The target is a DUF192 domain-containing protein from Bacillus.

Target sequence: MKLLNTANGIVVAERITNAHSFFSRLKGLMFTRAFPAGSALHIQPCRSIHTFFMNYAIDVVFVDSHFEVVAVLENMQPKRVSKVYSEAASAIELPAGTIERTGINPGMILTRIRRGGNDL

Starting nanobody, numbered sequentially along the chain: QVQLVESGGGLVQAGDSLRLACAASGITLSNLAVGWFRQAPGKEREYIARILMVSGNPYYADSVKGRYTISRDNAKNTAYLQMNSLKPEDTANYYCAADREGYFSRRAQYLDYWGQGTQVTVSS

This is the structural model for those sequences.
């Protein structure tokens, strides 16, 4: 699954994976030196993110049930807690700098698409 | 004490231009995003534009795209909103806002710092 910004057609991530447990999220991120390039982590349900166990900054996008962007958190540092975004259904964690590079802003709609499945 | 102050509003004719400014004191904007919002009488507050102060990267809502230009001057700790081809439906109180952590949401309740607003009135 790729993550696409439908407002401008830019690929936000080449691979988006789901996490439904706090431990899954921590294992995937906590013991690495950096967030994997081209990757996104989708955490559902989620209305707030913390970075207490992180060693590097990340970008975070909160989306509603329609994948409409509720809030953008650029360069969220380790040892921080976000506000609770009551309209959010889920959160998408991204490498730091992705929001600026891909032009994500509140009110835009993101979508998940199959990688190469529709091409052949 | 953190303060955002909007200026540059007024009464103008349809087709005219105005330039709004959002000046900050007590906080440095250069690592933040500054959003512009407007509220017409009897309507909910509308998110219209955002600028990333470090890069100058802008965003515009569809209702103002092509007519408004957002910019900044980090040396003056100020963001600007140039409004061209004004229409009567642009009549509103205009606010700037920011989050203390530099995050951004179009929902007013998630932004920590707000100006008092500057009125723009566009007559036909």
């Amino acid at each position: 699954m790729k993550l696409l910004n439908t407002a401008n057609g830019i690929v936000v991530a080449e691979r988006i994976t789901n996490a439904h447990s706090f431990f899954s999220r921590l294992k995937g991120l906590m013991f690495t030196r950096a967030f994997p390039a081209g990757s996104a982590l989708h955490i559902q349900p989620c209305r707030s993110i913390h970075t207490f166990f992180m060693n590097y900054a990340i970008d975070v996008v909160f989306v509603d049930s329609h994948f409409e962007v509720v809030a953008v958190l650029e360069n969220m540092q380790p040892k921080r807690v976000s506000k609770v975004y009551s309209e959010a259904a889920s959160a998408i964690e991204l490498p730091a700098g992705t929001i600026e590079r891909t032009g994500i802003n509140p009110g835009m709609i993101l979508t998940r698409i199959r990688r190469g499945g529709n091409d052949l | 004490q953190v303060q955002l102050v909007e200026s540059g509003g007024g009464l103008v004719q349809a087709g005219d231009s105005l330039r709004l400014a959002c000046a900050a004191s007590g906080i440095t904007l250069s690592n933040l995003a500054v959003g512009w919002f407007r509220q017409a009488p009897g309507k909910e507050r509308e998110y219209i534009a955002r600028i990333l102060m470090v890069s100058g990267n802008p965003y515009y809502a569809d209702s103002v795209k092509g007519r408004y230009t957002i910019s900044r001057d980090n040396a003056k700790n100020t963001a600007y909103l140039q409004m061209n081809s004004l229409k009567p439906e642009d009549t509103a109180n205009y606010y700037c806002a920011a989050d203390r952590e530099g995050y951004f949401s179009r929902r007013a309740q998630y932004l920590d710092y707000w100006g008092q607003g500057t009125q723009v009135t566009v007559s036909s």

All structures and effects on binding are computed estimates that have not been tested by experiment.

## Design 1: L111I

Might L111I, in CDR3, be expected to bind more poorly than the starting nanobody? Yes, poorer binding is predicted. The leucine has no steady contact with the target, and isoleucine only grazes the target's K83. Nearby, the binder's Y110 loses a hydrogen bond to the target's E87, and its Y103 and F104 lose packing, although N57 gains some. Branching closer to the backbone may disturb the loop. The starting nanobody remains the incumbent.

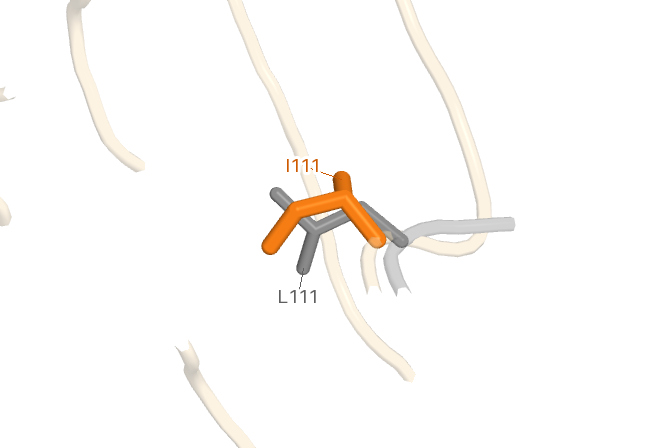
L111I, with no target residue near enough to draw; close-ups show the old side chain in gray, the new in orange and target residues in blue. These views use one predicted model apiece and draw its polar contacts as dashes; some don't hold up in repeat predictions, and the text doesn't count them.

## Design 2: F104Y

Consider F104Y, also in CDR3. Does it raise, lower or preserve predicted binding? It lowers it sharply. Phenylalanine packs against the target's P106 while its backbone hydrogen-bonds to that of the target's V72. Tyrosine rests against V72 but makes neither original contact. The added hydroxyl probably fits poorly in this largely nonpolar spot and displaces the backbone. F104 stays.

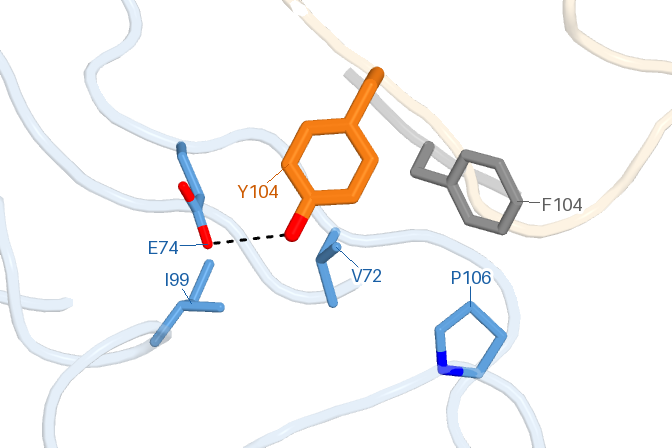
F104Y beside the target's V72, E74, I99 and P106.

## Design 3: Y59W

Is modelled binding gained or reduced with Y59W, in CDR2? Gained. Tyrosine lies against the target's N105 and M108, whereas tryptophan keeps only N105. The binder's framework residue Y47 now packs on N105 too, while its Y103 leaves the target's M76. The broader ring may seat this patch better around N105, though the contacts alone do not establish that. The Y59W design becomes the incumbent.

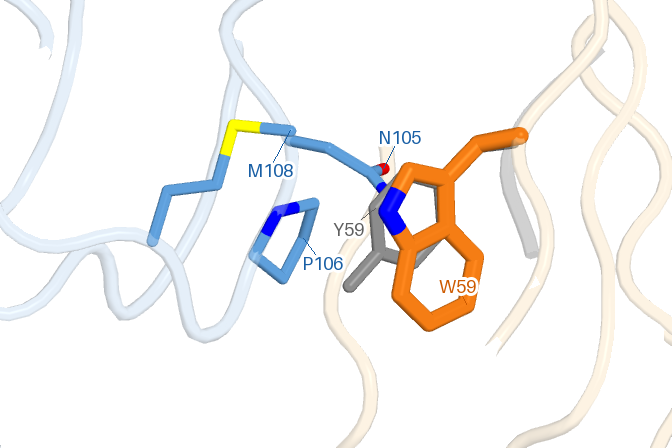
Y59W with the target's N105, P106 and M108.

## Design 4: Y110N

How would you characterise the impact of Y110N, in CDR3, on the bound state? It is predicted to be strongly destabilised. The tyrosine packs on the target's Y85 and E87, hydrogen-bonds to S86 and E87, and reaches K83 through its own backbone. The asparagine design yields no reliable bound arrangement, so its contacts are unknown. A short amide presumably cannot replace the ring's surface or reach. Y110 is kept.

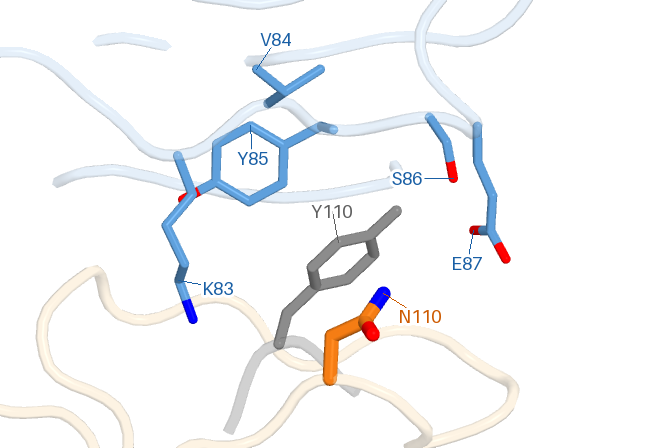
Y110N alongside target residues K83 through E87.

## Design 5: E101Q

Does the design with E101Q, in CDR3, retain less predicted affinity than the incumbent? Yes, it retains less. Glutamate forms a salt bridge with the target's R80. Glutamine, similar in size but neutral, instead hydrogen-bonds to the target backbone at V81 and K83. Contacts with the target's E100 also shift, from the binder's L52 and S55 to N57. The new hydrogen bonds apparently do not repay the lost charge pair, and E101 stays.

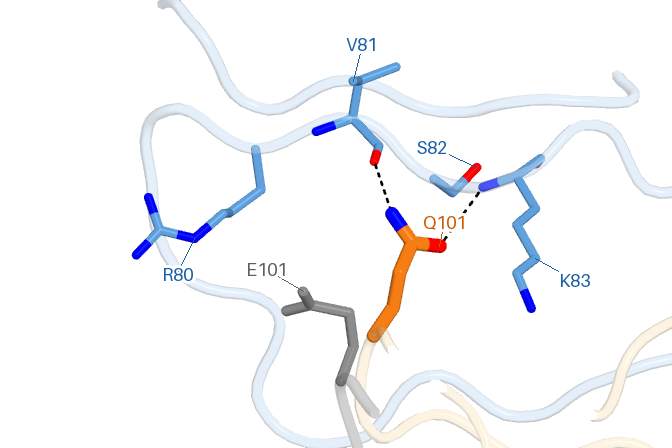
E101Q near the target's R80, V81, S82 and K83.

## Design 6: Y110F

Can Y110F be regarded as beneficial for engaging the target? No, it is predicted to be highly detrimental. Phenylalanine preserves the packing on the target's Y85 and the backbone bond to K83, but loses the hydrogen bonds to S86 and E87 and the packing on E87. The binder's Q109 also lets go of E87, although R107 now leans on it. Since the swap removes only a hydroxyl, that group seems central to holding this target loop. The incumbent stands.

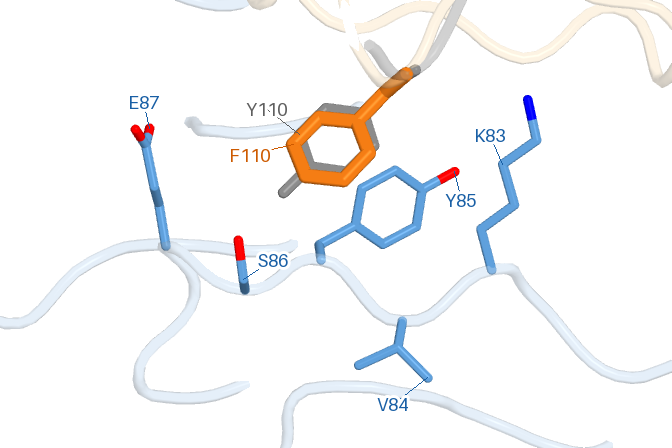
Y110F against the target loop from K83 to E87.

## Design 7: F104K

Might F104K be expected to bind more poorly? Yes, far more poorly. With lysine, the model cannot place the binder dependably, leaving nothing to compare with phenylalanine's contacts at the target's V72 and P106. Burying a charge here would probably be costly. Together with F104Y, this suggests a site that prefers a purely hydrophobic side chain. F104 is retained.

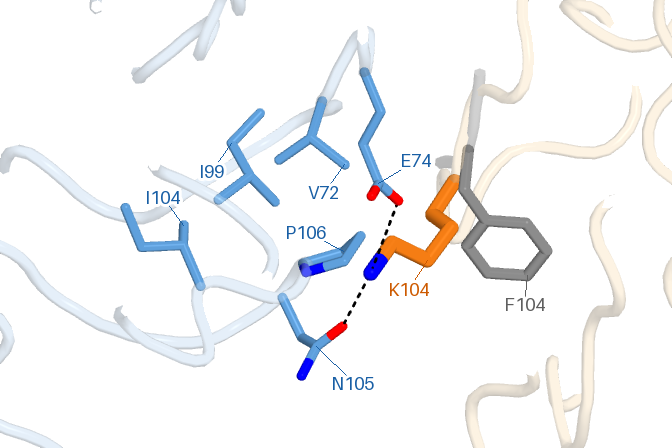
F104K among the target's V72, E74, I99, I104, N105 and P106.

## Design 8: N57K

Consider N57K, in CDR2. Does it raise, lower or preserve computed binding? It preserves it, more or less. Asparagine and lysine both just brush the target's E100. A positive charge near a glutamate looks attractive, but no salt bridge forms, perhaps because the flexible lysine is as comfortable in water. The incumbent keeps N57.

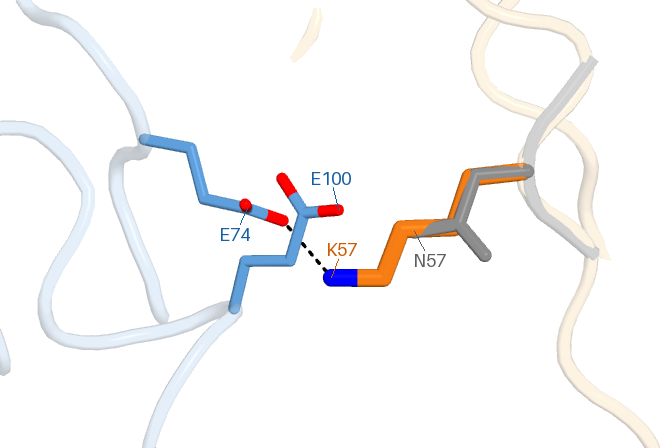
N57K near the target's E74 and E100, with the old binder laid onto the new pose.

## Design 9: W59Q

Is predicted binding gained or reduced with W59Q? Greatly reduced. Tryptophan packs on the target's N105, and the glutamine design has no trustworthy pose. Glutamine could in principle hydrogen-bond to an asparagine, but the better results with tyrosine and especially tryptophan suggest that a broad, flat surface matters more here. W59 stays.

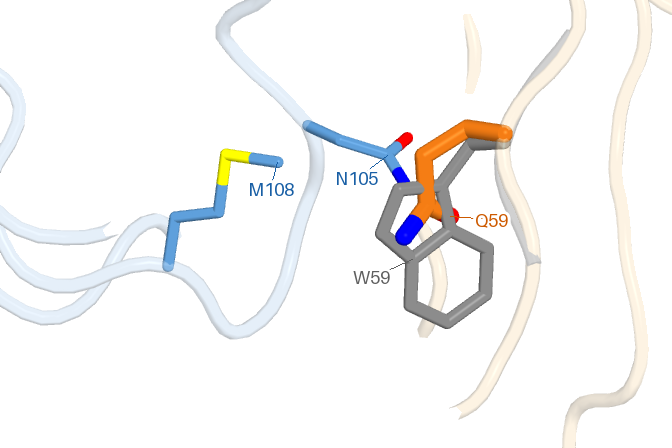
W59Q by the target's N105 and M108, with the variant laid onto the earlier design's pose.

## Design 10: R106S

How would you characterise the impact of R106S, in CDR3, on the bound state? The modelled complex is stabilised. This is surprising, because arginine forms a salt bridge with the target's E68 and packs on P106 and G107, while serine only skims V70 and P106. Elsewhere, the binder's Y103 regains the target's M76, and R107 replaces Y110 in packing on the target's E87. A smaller side chain may let the loop settle, but the contacts do not clearly explain the gain. Y59W/R106S is now the incumbent.

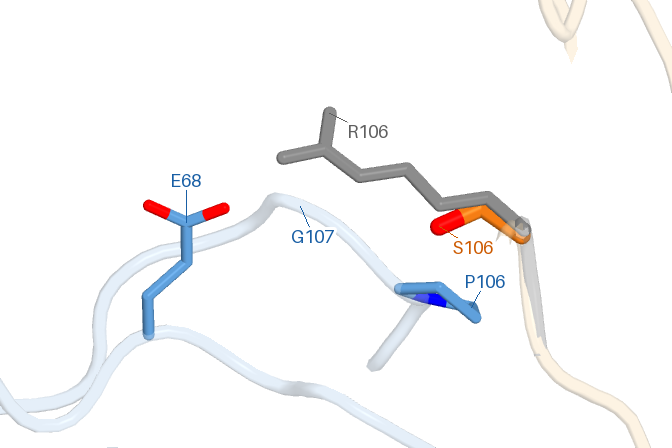
R106S with the target's E68, P106 and G107.

## Design 11: R50L

Does the design with R50L, in CDR2, retain less affinity than the incumbent? Yes, less is predicted. In the incumbent, arginine makes only glancing contact with the target's E74 and N105. Leucine packs on N105, but the binder's Y47 loses both its hydrogen bond and its packing there, and F104 comes off the target's P106. New contacts from the binder's S106 and Y110 evidently fall short of compensating. Leucine may unsettle the patch around N105, and it offers E74 no opposite charge. R50 remains.

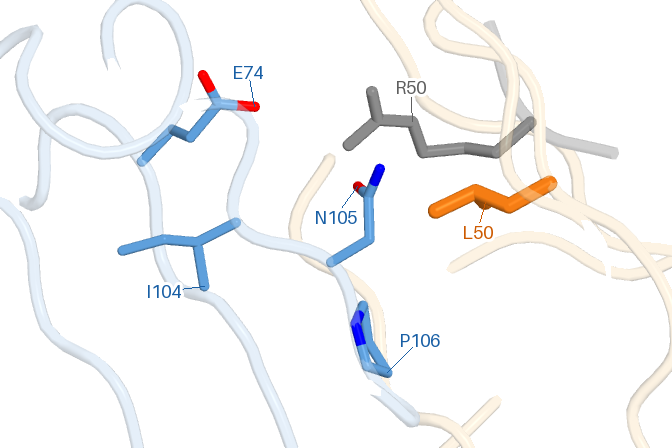
R50L beside the target's E74, I104, N105 and P106.

## Design 12: Q109S

Can Q109S, in CDR3, be regarded as beneficial for engaging the target? No, it is computed to be detrimental. Glutamine hydrogen-bonds to the target's E87, whereas serine makes no lasting contact. Serine can also donate a hydrogen bond, but is probably too short to span the gap. Q109 is kept.

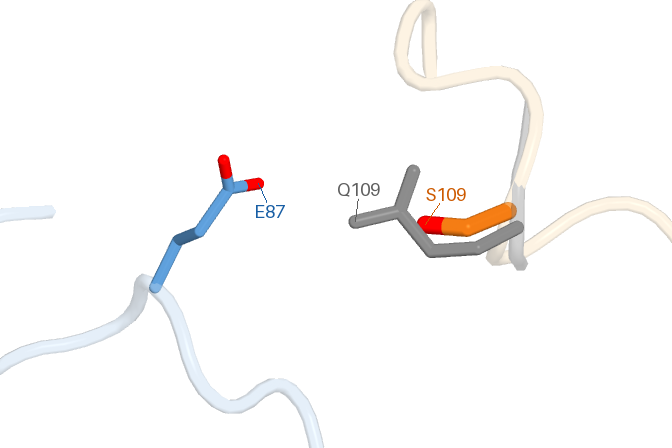
Q109S and the target's E87.

## Design 13: D99W

Might D99W, in CDR3, be expected to bind more poorly? Yes, much poorer binding is expected. Aspartate forms a salt bridge with the target's K83, and tryptophan finds no stable partner. The binder's Y47 and W59 both lose the target's N105, and its R100 comes close to the like-charged target R80. Despite a new backbone bond from the binder's G102 to the target's E74, the bulky ring seems to upset the wider fit. D99 stays.

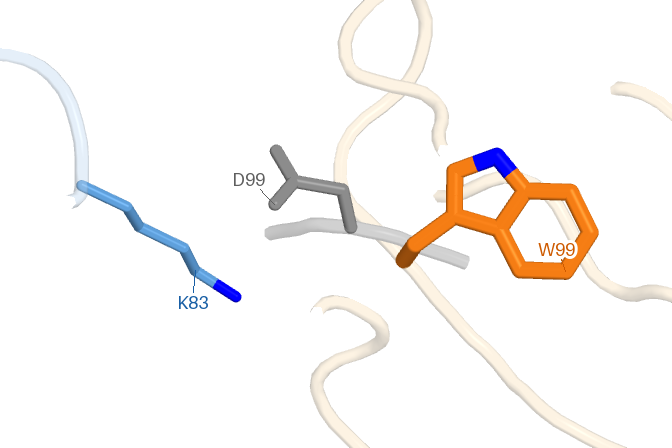
D99W and the target's K83.

## Design 14: L52N

Consider L52N, in CDR2. Does it raise, lower or preserve predicted binding? It raises it. Leucine packs on the target's E100, while asparagine sits only lightly against E74 and E100. The neighbours gain: the binder's R50 recovers the salt bridge to E74 seen in the starting design, and N57 packs on E100, though F104 loses the target's P106. A polar side chain plausibly suits this acidic patch better and lets the arginine approach. L52N joins the incumbent.

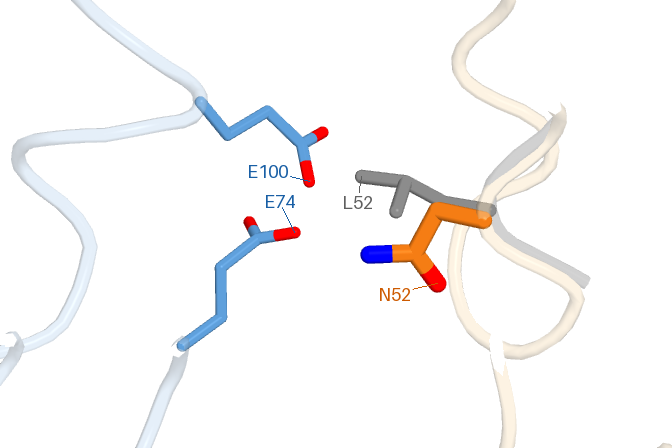
L52N near the target's E74 and E100.

## Design 15: D99N

Is modelled binding gained or reduced with D99N? Reduced. Asparagine keeps aspartate's shape without its charge, and the salt bridge to the target's K83 fades to a faint touch. The binder's N52 and N57 gain hydrogen bonds to the target's E100, while Y103 loses the target's M76. Both replacements for D99 break the salt bridge and both fare worse, suggesting that the charge matters, with tryptophan's bulk an added penalty. D99 is retained.

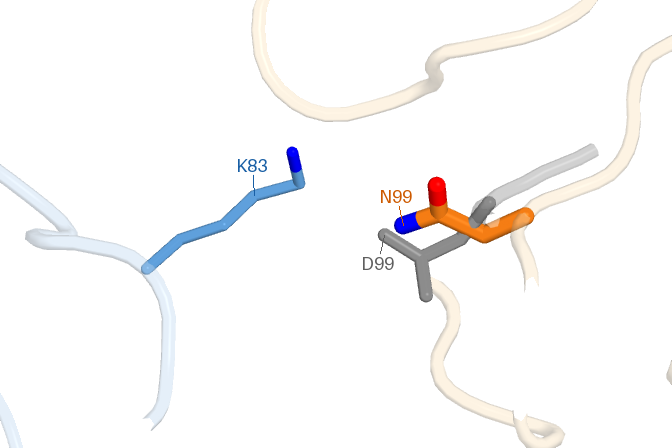
D99N next to the target's K83.

## What this target wants

The best design is L52N/Y59W/R106S. It is predicted to bind far better than the starting nanobody, with a confidently modelled interface.

Its sequence is: QVQLVESGGGLVQAGDSLRLACAASGITLSNLAVGWFRQAPGKEREYIARINMVSGNPWYADSVKGRYTISRDNAKNTAYLQMNSLKPEDTANYYCAADREGYFSSRAQYLDYWGQGTQVTVSS

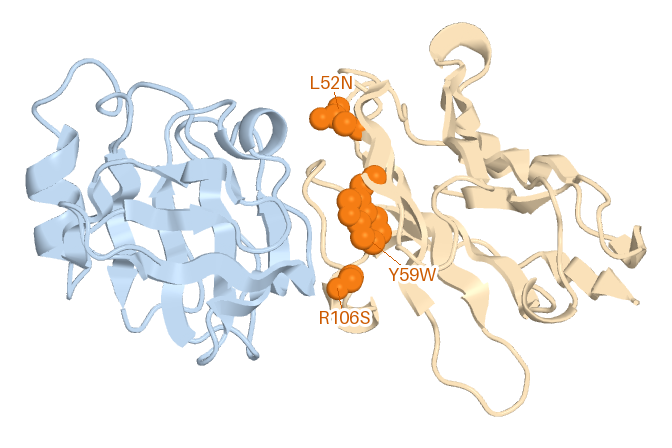
The final complex, with the target pale blue, the binder pale orange and side chains that differ from the start as orange spheres.

The predictions favor an interface carried mainly by CDR3. The binder's F104 pairs its backbone with the target's V72 and does best as a ring with no polar group. Y110 needs both ring and hydroxyl to hold target residues Y85 to E87, and position 109 prefers glutamine's reach to serine. Acidic side chains at 99 and 101 complement the target's K83 and R80. The binder's Y103, S105, R107 and D112 also make contacts but are not varied; R107 pairs with both E68 and E87 of the target in the final model.

In CDR2, the models favor a large aromatic at 59 against the target's N105, and arginine at 50 with a small polar residue at 52 facing the target's E74 and E100. Back in CDR3, serine is preferred to arginine at 106, even at the cost of a salt bridge.

The swaps predicted to hurt most add polarity at binder position 104, strip the hydroxyl or ring from 110, remove the ring at 59, or put a bulky aromatic at 99. Neutralising D99 or E101, or replacing R50 with leucine or L111 with isoleucine, is also best avoided.